Editing a nanobody against a LAGLIDADG homing endonuclease domain

The surface this nanobody covers is made of one face of a helix and the strands beside it, where hydrophobic side chains lie among small polar ones. It belongs to a homing endonuclease LAGLIDADG domain-containing protein from Bacillaceae. Every structure and binding effect described here is computed, not measured.

Target sequence: MLKSWEAAYVAGIIDGEGTISFKNIDSKGKRNPVIAITSSDLKMLVFIQSLLSGSLSSKKMMISGQPTYIYTIEIKQKETIREALSQIQQFLRADHKKEEVERVLENFSSDSNRNILRPKQPASNMFLMEKAY

Starting nanobody: EVQLVESGGGLVQAGGSLRLSCVASGITIDNRAMAWYRQPPGNERDWVATIFLGQTFYADSVKGRFTVSRDNAKNTLYLQMNSLEPEDTATYYCWDNKYNIWGQGTLVTVSS

Predicted structure:
């Protein structure tokens, strides 16, 4: 669970630099949301990863003849996205982001009956683990 | 086939030191993002430290006391824990960013 100030911080980053896309196609062919944040500030993205887990990557670019790294965090785990968006929703200030997040959360609500027996805790591949032993 | 195996946990007195190891198999751990997390008894898992592209990052609660490092020749990630406090008591987990996999954990108990 995010603390209120953590949720507000994440909301601010998503308002300004975050994208939500449906590029993650699962084994059933269903398109699932992905939250992506791209920045040259690795420390900021490591902080986002510490809160939401997610996958960090880098890309080397040449800017003015100098090698420069740009970084991306992607959050693809469906339950993590639902929890994060639900907690940050109230802190979003950009109208188009608010509408986009609303649509995403509504899609999760209509899909909830398909995953009736989901584990209460996140799976071992999330930042919360119960059954690693 | 990719596995992470933590070791080095145990009982230690407050003020003591401990070094955790995370041995990777099925992958080479150079340059990739890897992290240590910990789960205190009855609590959620907390981030501890991350190493990525030769840079290291720490939770405020462990800065100056803990050091994350890796030894590419041994394919091993380390967490050196100094000046241990009772609130550092937790199961410590190694995490690999690329494959999103966790080890089984190693228990650290710090007695006062």
């Amino acid at each position: 669970m995010l603390k209120s100030w953590e949720a507000a911080y994440v909301a601010g980053i998503i308002d300004g630099e975050g994208t939500i896309s449906f590029k993650n196609i699962d084994s059933k062919g269903k398109r699932n949301p992905v939250i992506a944040i791209t920045s040259s500030d690795l420390k900021m993205l490591v902080f986002i990863q510490s809160l939401l887990s997610g996958s960090l990557s880098s890309k080397k670019m040449m800017i003015s003849g100098q090698p420069t790294y740009i970084y991306t965090i992607e959050i693809k785990q469906k339950e993590t996205i639902r929890e994060a968006l639900s907690q940050i929703q109230q802190f979003l200030r950009a109208d188009h982001k608010k509408e986009e997040v609303e649509r995403v959360l509504e899609n999760f609500s209509s899909d909830s009956n398909r995953n009736i027996l989901r584990p209460k805790q996140p799976a071992s591949n999330m930042f919360l683990m119960e059954k690693a032993y | 086939e990719v596995q992470l195996v933590e070791s080095g946990g145990g009982l230690v007195q407050a003020g003591g030191s401990l070094r955790l190891s995370c041995v990777a198999s099925g992958i080479t751990i150079d340059n990739r993002a890897m992290a240590w997390y910990r789960q205190p008894p009855g609590n959620e898992r907390d981030w501890v430290a991350t190493i990525f592209l030769g840079q290291t990052f720490y939770a405020d609660s462990v800065k100056g006391r803990f050091t994350v490092s890796r030894d590419n020749a041994k394919n091993t990630l380390y967490l050196q824990m100094n000046s241990l406090e009772p609130e550092d008591t937790a199961t410590y987990y190694c995490w690999d960013n690329k494959y999103n996999i966790w080890g089984q954990g190693t228990l650290v108990t710090v007695s006062s």

Residues are numbered sequentially along each chain, not by an antibody scheme. In the starting model, the binder's W47, T50 and F57 rest on the target's helix, meeting at V46. From CDR2, F52 touches the target's L42, L56 and S57, and L53 touches Y71. From CDR3, W95 lies against the target's Q49, while N97 hydrogen-bonds to Q49 and the backbone of L56.

Round 1. Against the target, the N100S variant is predicted to perform worse than the starting design. The binder's N100, in CDR3, has no stable target contact, yet with the shorter serine the complex can no longer be modelled reliably. The contacts do not explain this, and the starting design stays.

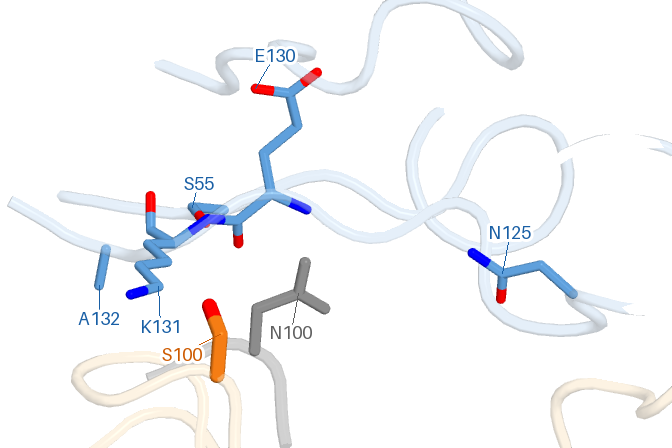
Close-up of N100S near the target's S55, N125 and E130, with the old side chain in gray, the new one in orange and target residues in blue. These views use one predicted model apiece and draw its polar contacts as dashes; the discussion ignores those that don't recur across predictions.

Round 2. Taken alone, the T50W+F57L variant is expected to bind far less tightly than the starting design. Both CDR2 residues lie on the target's helix, T50 against V46 and F57 across L42, K43 and V46, and the variant finds no dependable placement. Tryptophan may be too bulky for the threonine's space, but its effect cannot be separated from the loss of the phenylalanine ring. Neither edit is kept.

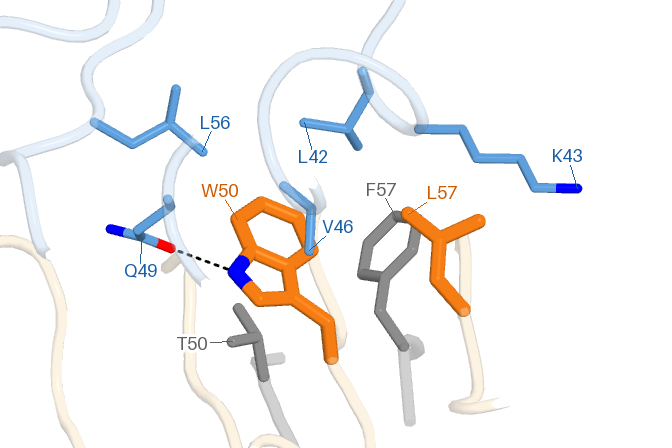
Close-up of T50W+F57L with the target's L42, K43, V46, Q49 and L56.

Round 3. Predicted affinity for the N100D variant goes up. Where the asparagine had no lasting partner, the aspartate hydrogen-bonds to the target's Q77. A carboxylate is a good acceptor for a glutamine's amide hydrogens, which may account for the gain. This variant becomes the best design so far.

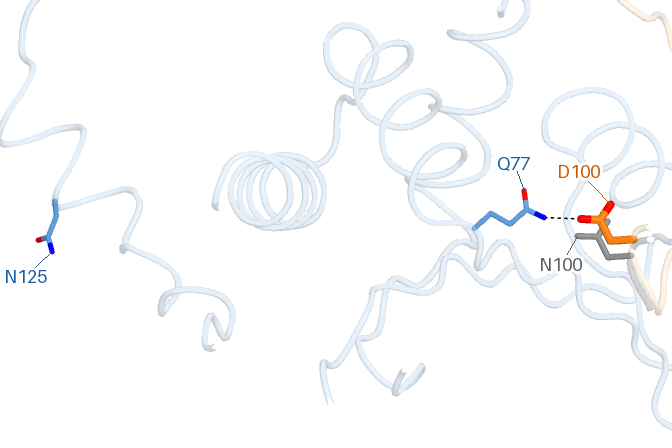
Close-up of N100D with the target's Q77 and N125.

Round 4. Modelling A33F suggests better binding to the target. The small CDR1 alanine makes no steady contact, whereas phenylalanine reaches the target's L42, L56, S57 and Y71. The binder's F52 gives up L42, L56 and S57 and gains S58. The new ring probably fills a hydrophobic space between helix and strands, freeing F52 to cover adjacent surface. A33F is carried forward with N100D.

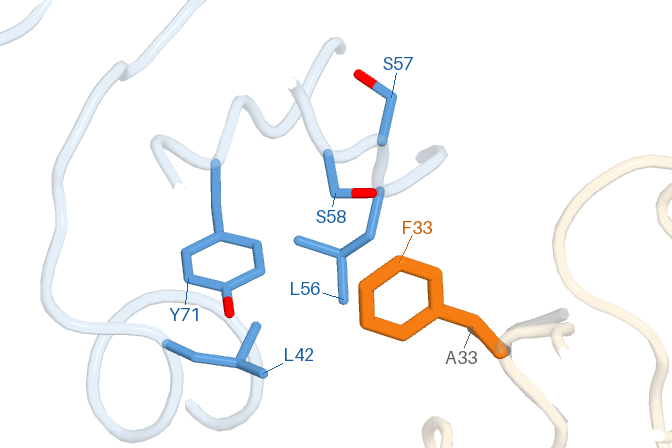
Close-up of A33F with the target's L42, L56, S57, S58 and Y71.

Round 5. The K98S variant is assessed next, and its predicted binding is much weaker than that of the best design so far. The CDR3 lysine has no regular partner on the target, so no lost contact explains why the serine variant cannot be placed with confidence. The edit is dropped.

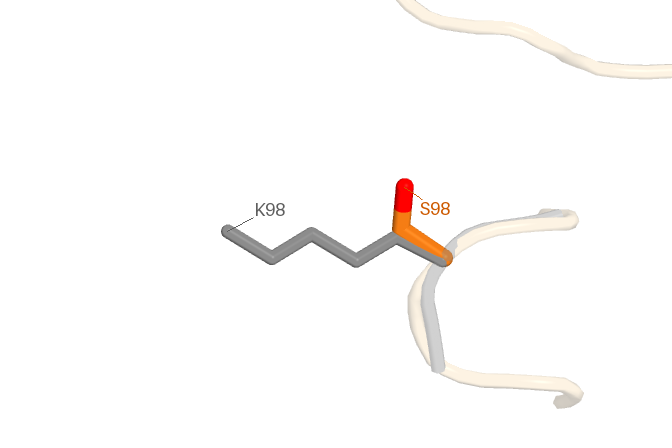
Close-up of K98S overlaid on the earlier design's pose, with no target residue near enough to draw.

Round 6. The F33Q+F57V variant performs far worse in prediction than the best design so far, and its position on the target becomes uncertain. Two binder rings go at once: F33 from the target's L42, L56, S57 and Y71, and F57 from L42, K43 and V46. A flexible, polar glutamine seems a poor match for leucines, though this round cannot divide the blame. Both edits are discarded.

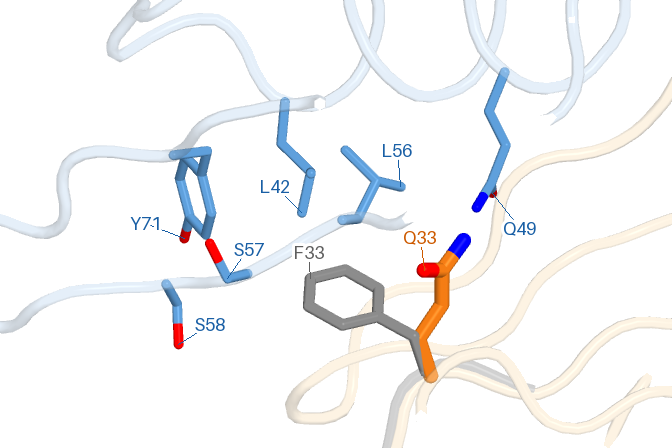
Close-up of F33Q overlaid on the earlier design's pose, with the target's L42, L56, S57 and Y71.

Round 7. The F33I+N97Y variant is expected to bind much less tightly than the best design so far. No reliable complex emerges. Isoleucine keeps binder position 33 hydrophobic but lacks the ring's reach, and tyrosine replaces the compact CDR3 amide that bonds to the target's Q49 and L56 backbone. Either change could be responsible, and neither is kept.

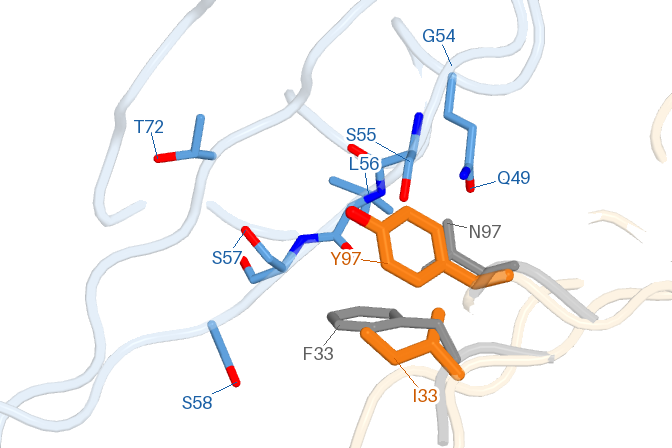
Close-up of F33I+N97Y overlaid on the earlier design's pose, with the target's Q49, S55, L56 and S57.

Round 8. Predicted affinity for the F52S+N97T variant falls sharply, and no trustworthy pose remains. Serine removes the CDR2 ring that lies against the target's S58 and Y71. Threonine is polar, but probably too short to bridge Q49 and the L56 backbone as the binder's N97 does. The two effects cannot be told apart, and the design stays unchanged.

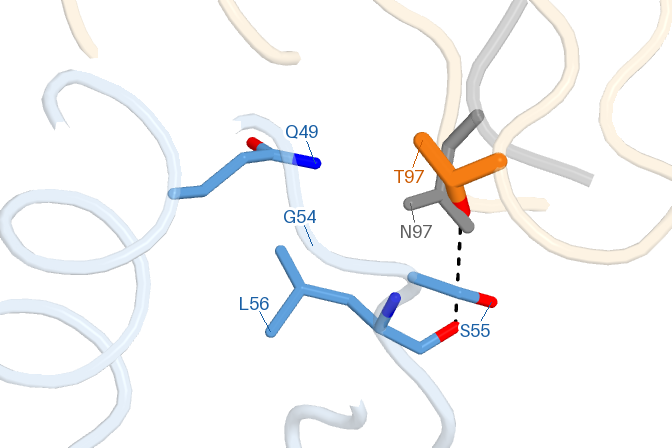
Close-up of N97T with the target's Q49, G54, S55 and L56.

Round 9. Modelling F57V+Y99D points to stronger binding. The binder's V57 still touches the target's K43 and V46 but lets go of L42, which the binder's Q55 now contacts. F33 also gains the target's S58, and F52 gains Y69. Position 99 in CDR3 has no steady contact as either tyrosine or aspartate. The smaller valine may let CDR2 settle differently, although neither edit can take the credit alone. Since valine is tolerated here, F33Q becomes the likelier cause of the loss in round 6. Both new edits are kept.

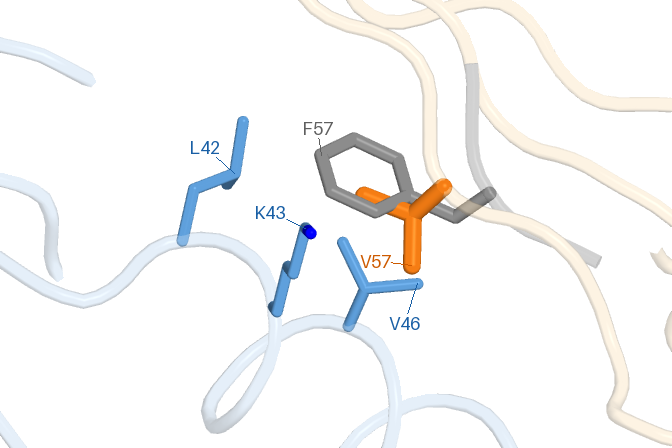
Close-up of F57V with the target's L42, K43 and V46.

Round 10. For the N97G variant, computed binding is weaker than that of the best design so far. Without the asparagine side chain, the bonds to the target's Q49 and L56 backbone disappear. The nanobody adopts a different pose, in which the glycine's backbone bonds to the target's S58. This single edit suggests that N97 helps fix the binder's orientation, and the asparagine stays.

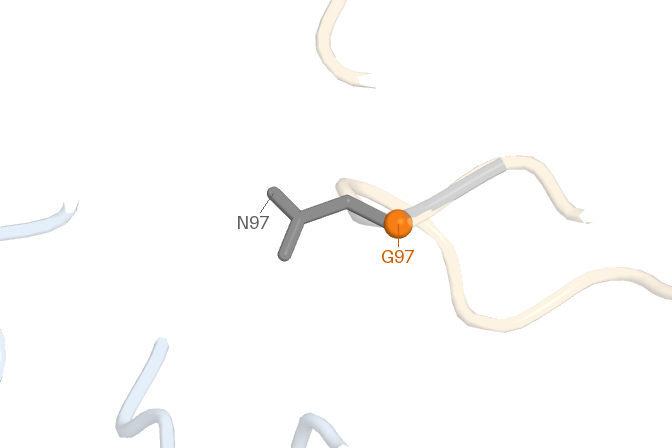
Close-up of N97G with the old binder overlaid on the new pose and no target residue near enough to draw.

Round 11. The T50Y+W95H variant is predicted to perform far worse than the best design so far, with no convincing placement on the target. As in round 2, a large ring replaces the binder's threonine beside the target's V46, which may crowd the helix. Histidine also offers the target's Q49 a smaller surface than W95 does. With the cause unresolved, both edits are set aside.

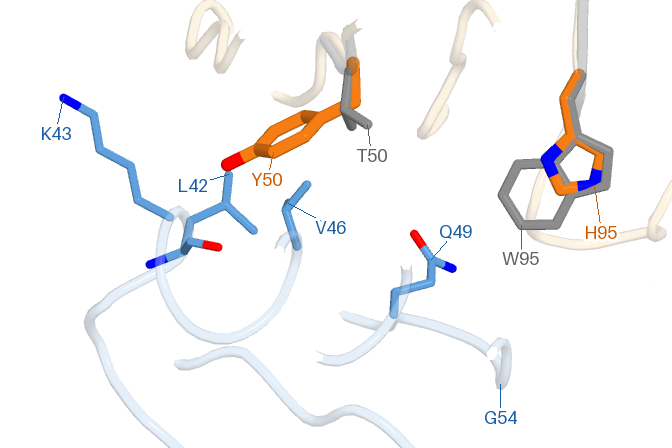
Close-up of T50Y+W95H overlaid on the earlier design's pose, with the target's L42, K43, V46 and Q49.

Round 12. Taken alone, the N97V variant is expected to bind far less tightly than the best design so far. Valine's side chain cannot hydrogen-bond to the target's Q49 or L56 backbone, and it ends up against L42 in a different pose. Hydrophobic contact appears to be no substitute for the amide, so N97 is retained.

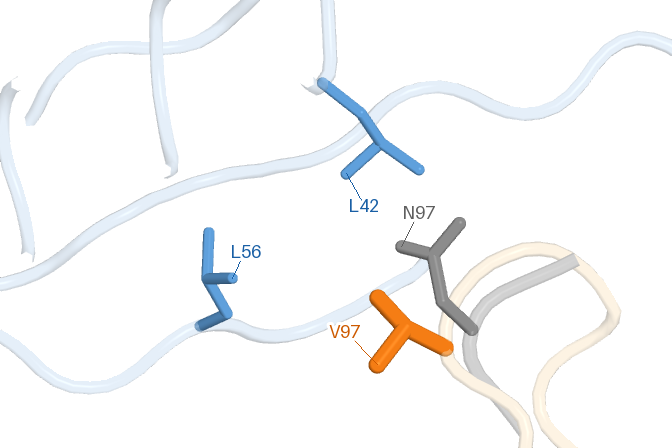
Close-up of N97V with the old binder overlaid on the new pose, showing the target's L42 and L56.

Round 13. Predicted affinity for the D30S+K98S variant stays about the same. Neither position 30 in CDR1 nor position 98 in CDR3 holds a steady target contact before or after, although the pose shifts. The contacts do not reveal why K98S is tolerated here and not in round 5. The pair is not adopted.

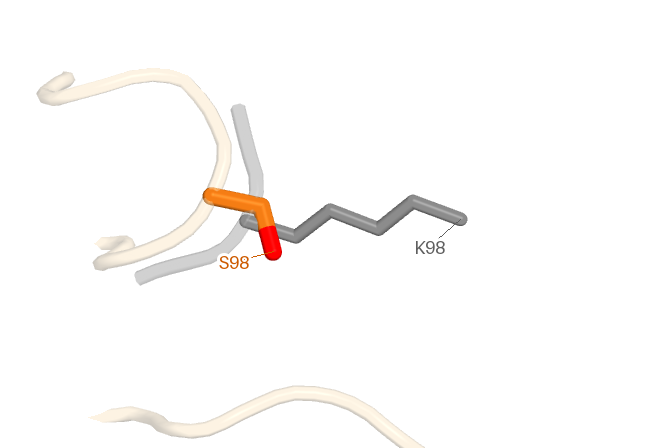
Close-up of K98S, with no target residue near enough to draw.

Round 14. Modelling L53I+N97H suggests much poorer binding, and the complex cannot be placed reliably. Isoleucine changes the branching of the CDR2 leucine that now touches the target's Y69. Histidine can hydrogen-bond, but its ring may not fit the geometry of Q49 and the L56 backbone. The earlier single edits make position 97 the main suspect, without clearing L53I. Neither is kept.

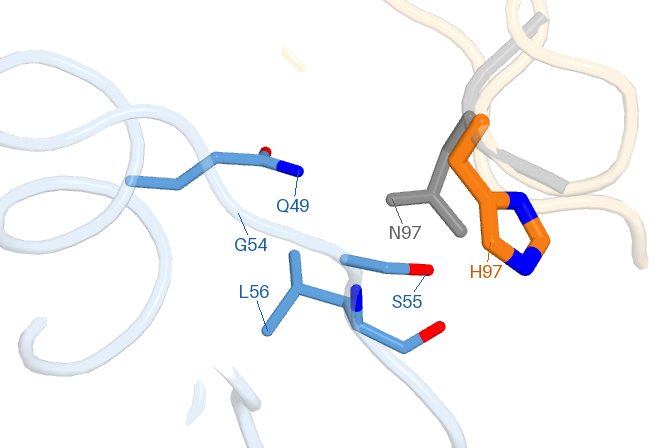
Close-up of N97H overlaid on the earlier design's pose, with the target's Q49, G54, S55 and L56.

Round 15. For the G54D+K98S variant, predicted binding is stronger than that of the best design so far. The pose shifts, but neither the binder's position 54 in CDR2 nor position 98 touches the target steadily, before or after. The pair makes the binder more negative and may alter its loops, but the contacts leave the gain unexplained. Both edits are carried forward.

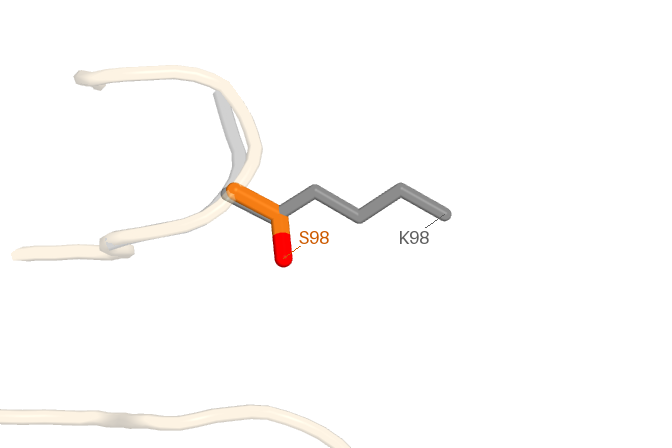
Close-up of K98S, with no target residue within drawing range.

Round 16. The F33Q+Q55E variant performs far worse in prediction than the best design so far, leaving no dependable pose. It removes the F33 ring from the target's L42, L56, S57, S58 and Y71. It also puts a charge on the binder's Q55, which touches L42 and hydrogen-bonds to Y71. The result echoes round 6, though glutamate beside a leucine could also contribute. Both edits are dropped.

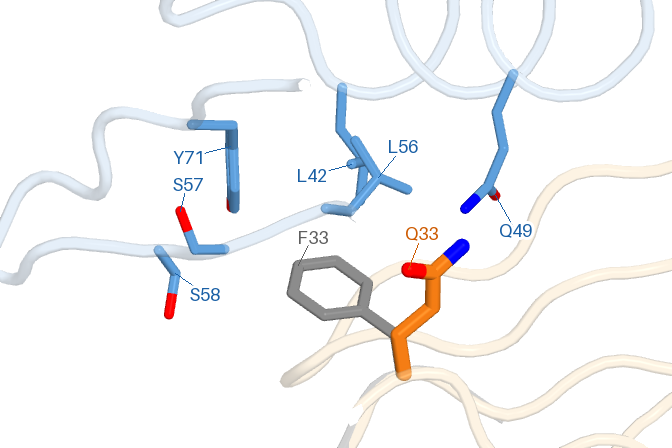
Close-up of F33Q overlaid on the earlier design's pose, with the target's L42, L56, S57, S58 and Y71.

The best design overall comes from round 15 and carries A33F+G54D+F57V+K98S+Y99D+N100D. It is predicted to bind far better than the start, with a confidently modelled interface.

Final nanobody: EVQLVESGGGLVQAGGSLRLSCVASGITIDNRFMAWYRQPPGNERDWVATIFLDQTVYADSVKGRFTVSRDNAKNTLYLQMNSLEPEDTATYYCWDNSDDIWGQGTLVTVSS

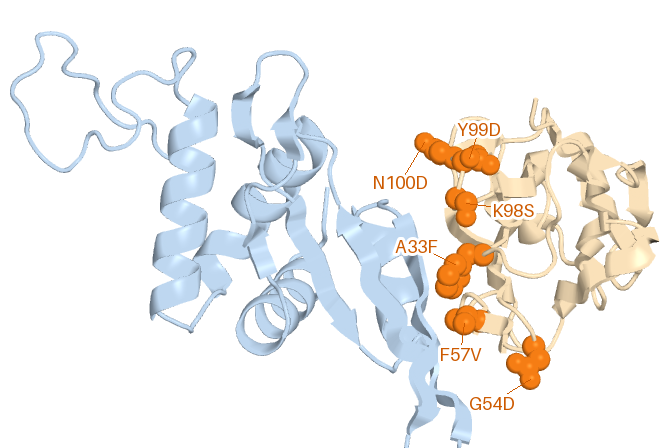
The whole final complex, with the target in pale blue, the binder in pale orange and side chains that differ from the start as orange spheres.

For this target, the predictions favor an aromatic ring at binder position 33, spanning the target's L42, L56 and Y71, and an asparagine at 97, bonding to Q49 and the L56 backbone. Around these, the binder's F52 and L53 cover the strands, and Q55 links the target's L42 and Y71. W47, T50, V57 and W95 cover the helix, where a modest hydrophobic side chain suffices at 57.

The predictions also favor aspartate at binder position 100, although its bond to Q77 is not among the final contacts. Aspartates at 54 and 99 and serine at 98 are supported only in combination. The binder's K63 remains near the target's K43, a like-charge pairing that no round tests.

The clearest thing to avoid is replacing N97. Giving up the ring at 33 or placing a bulky ring at 50 also looks unfavorable in the models, though both warnings rest on paired edits.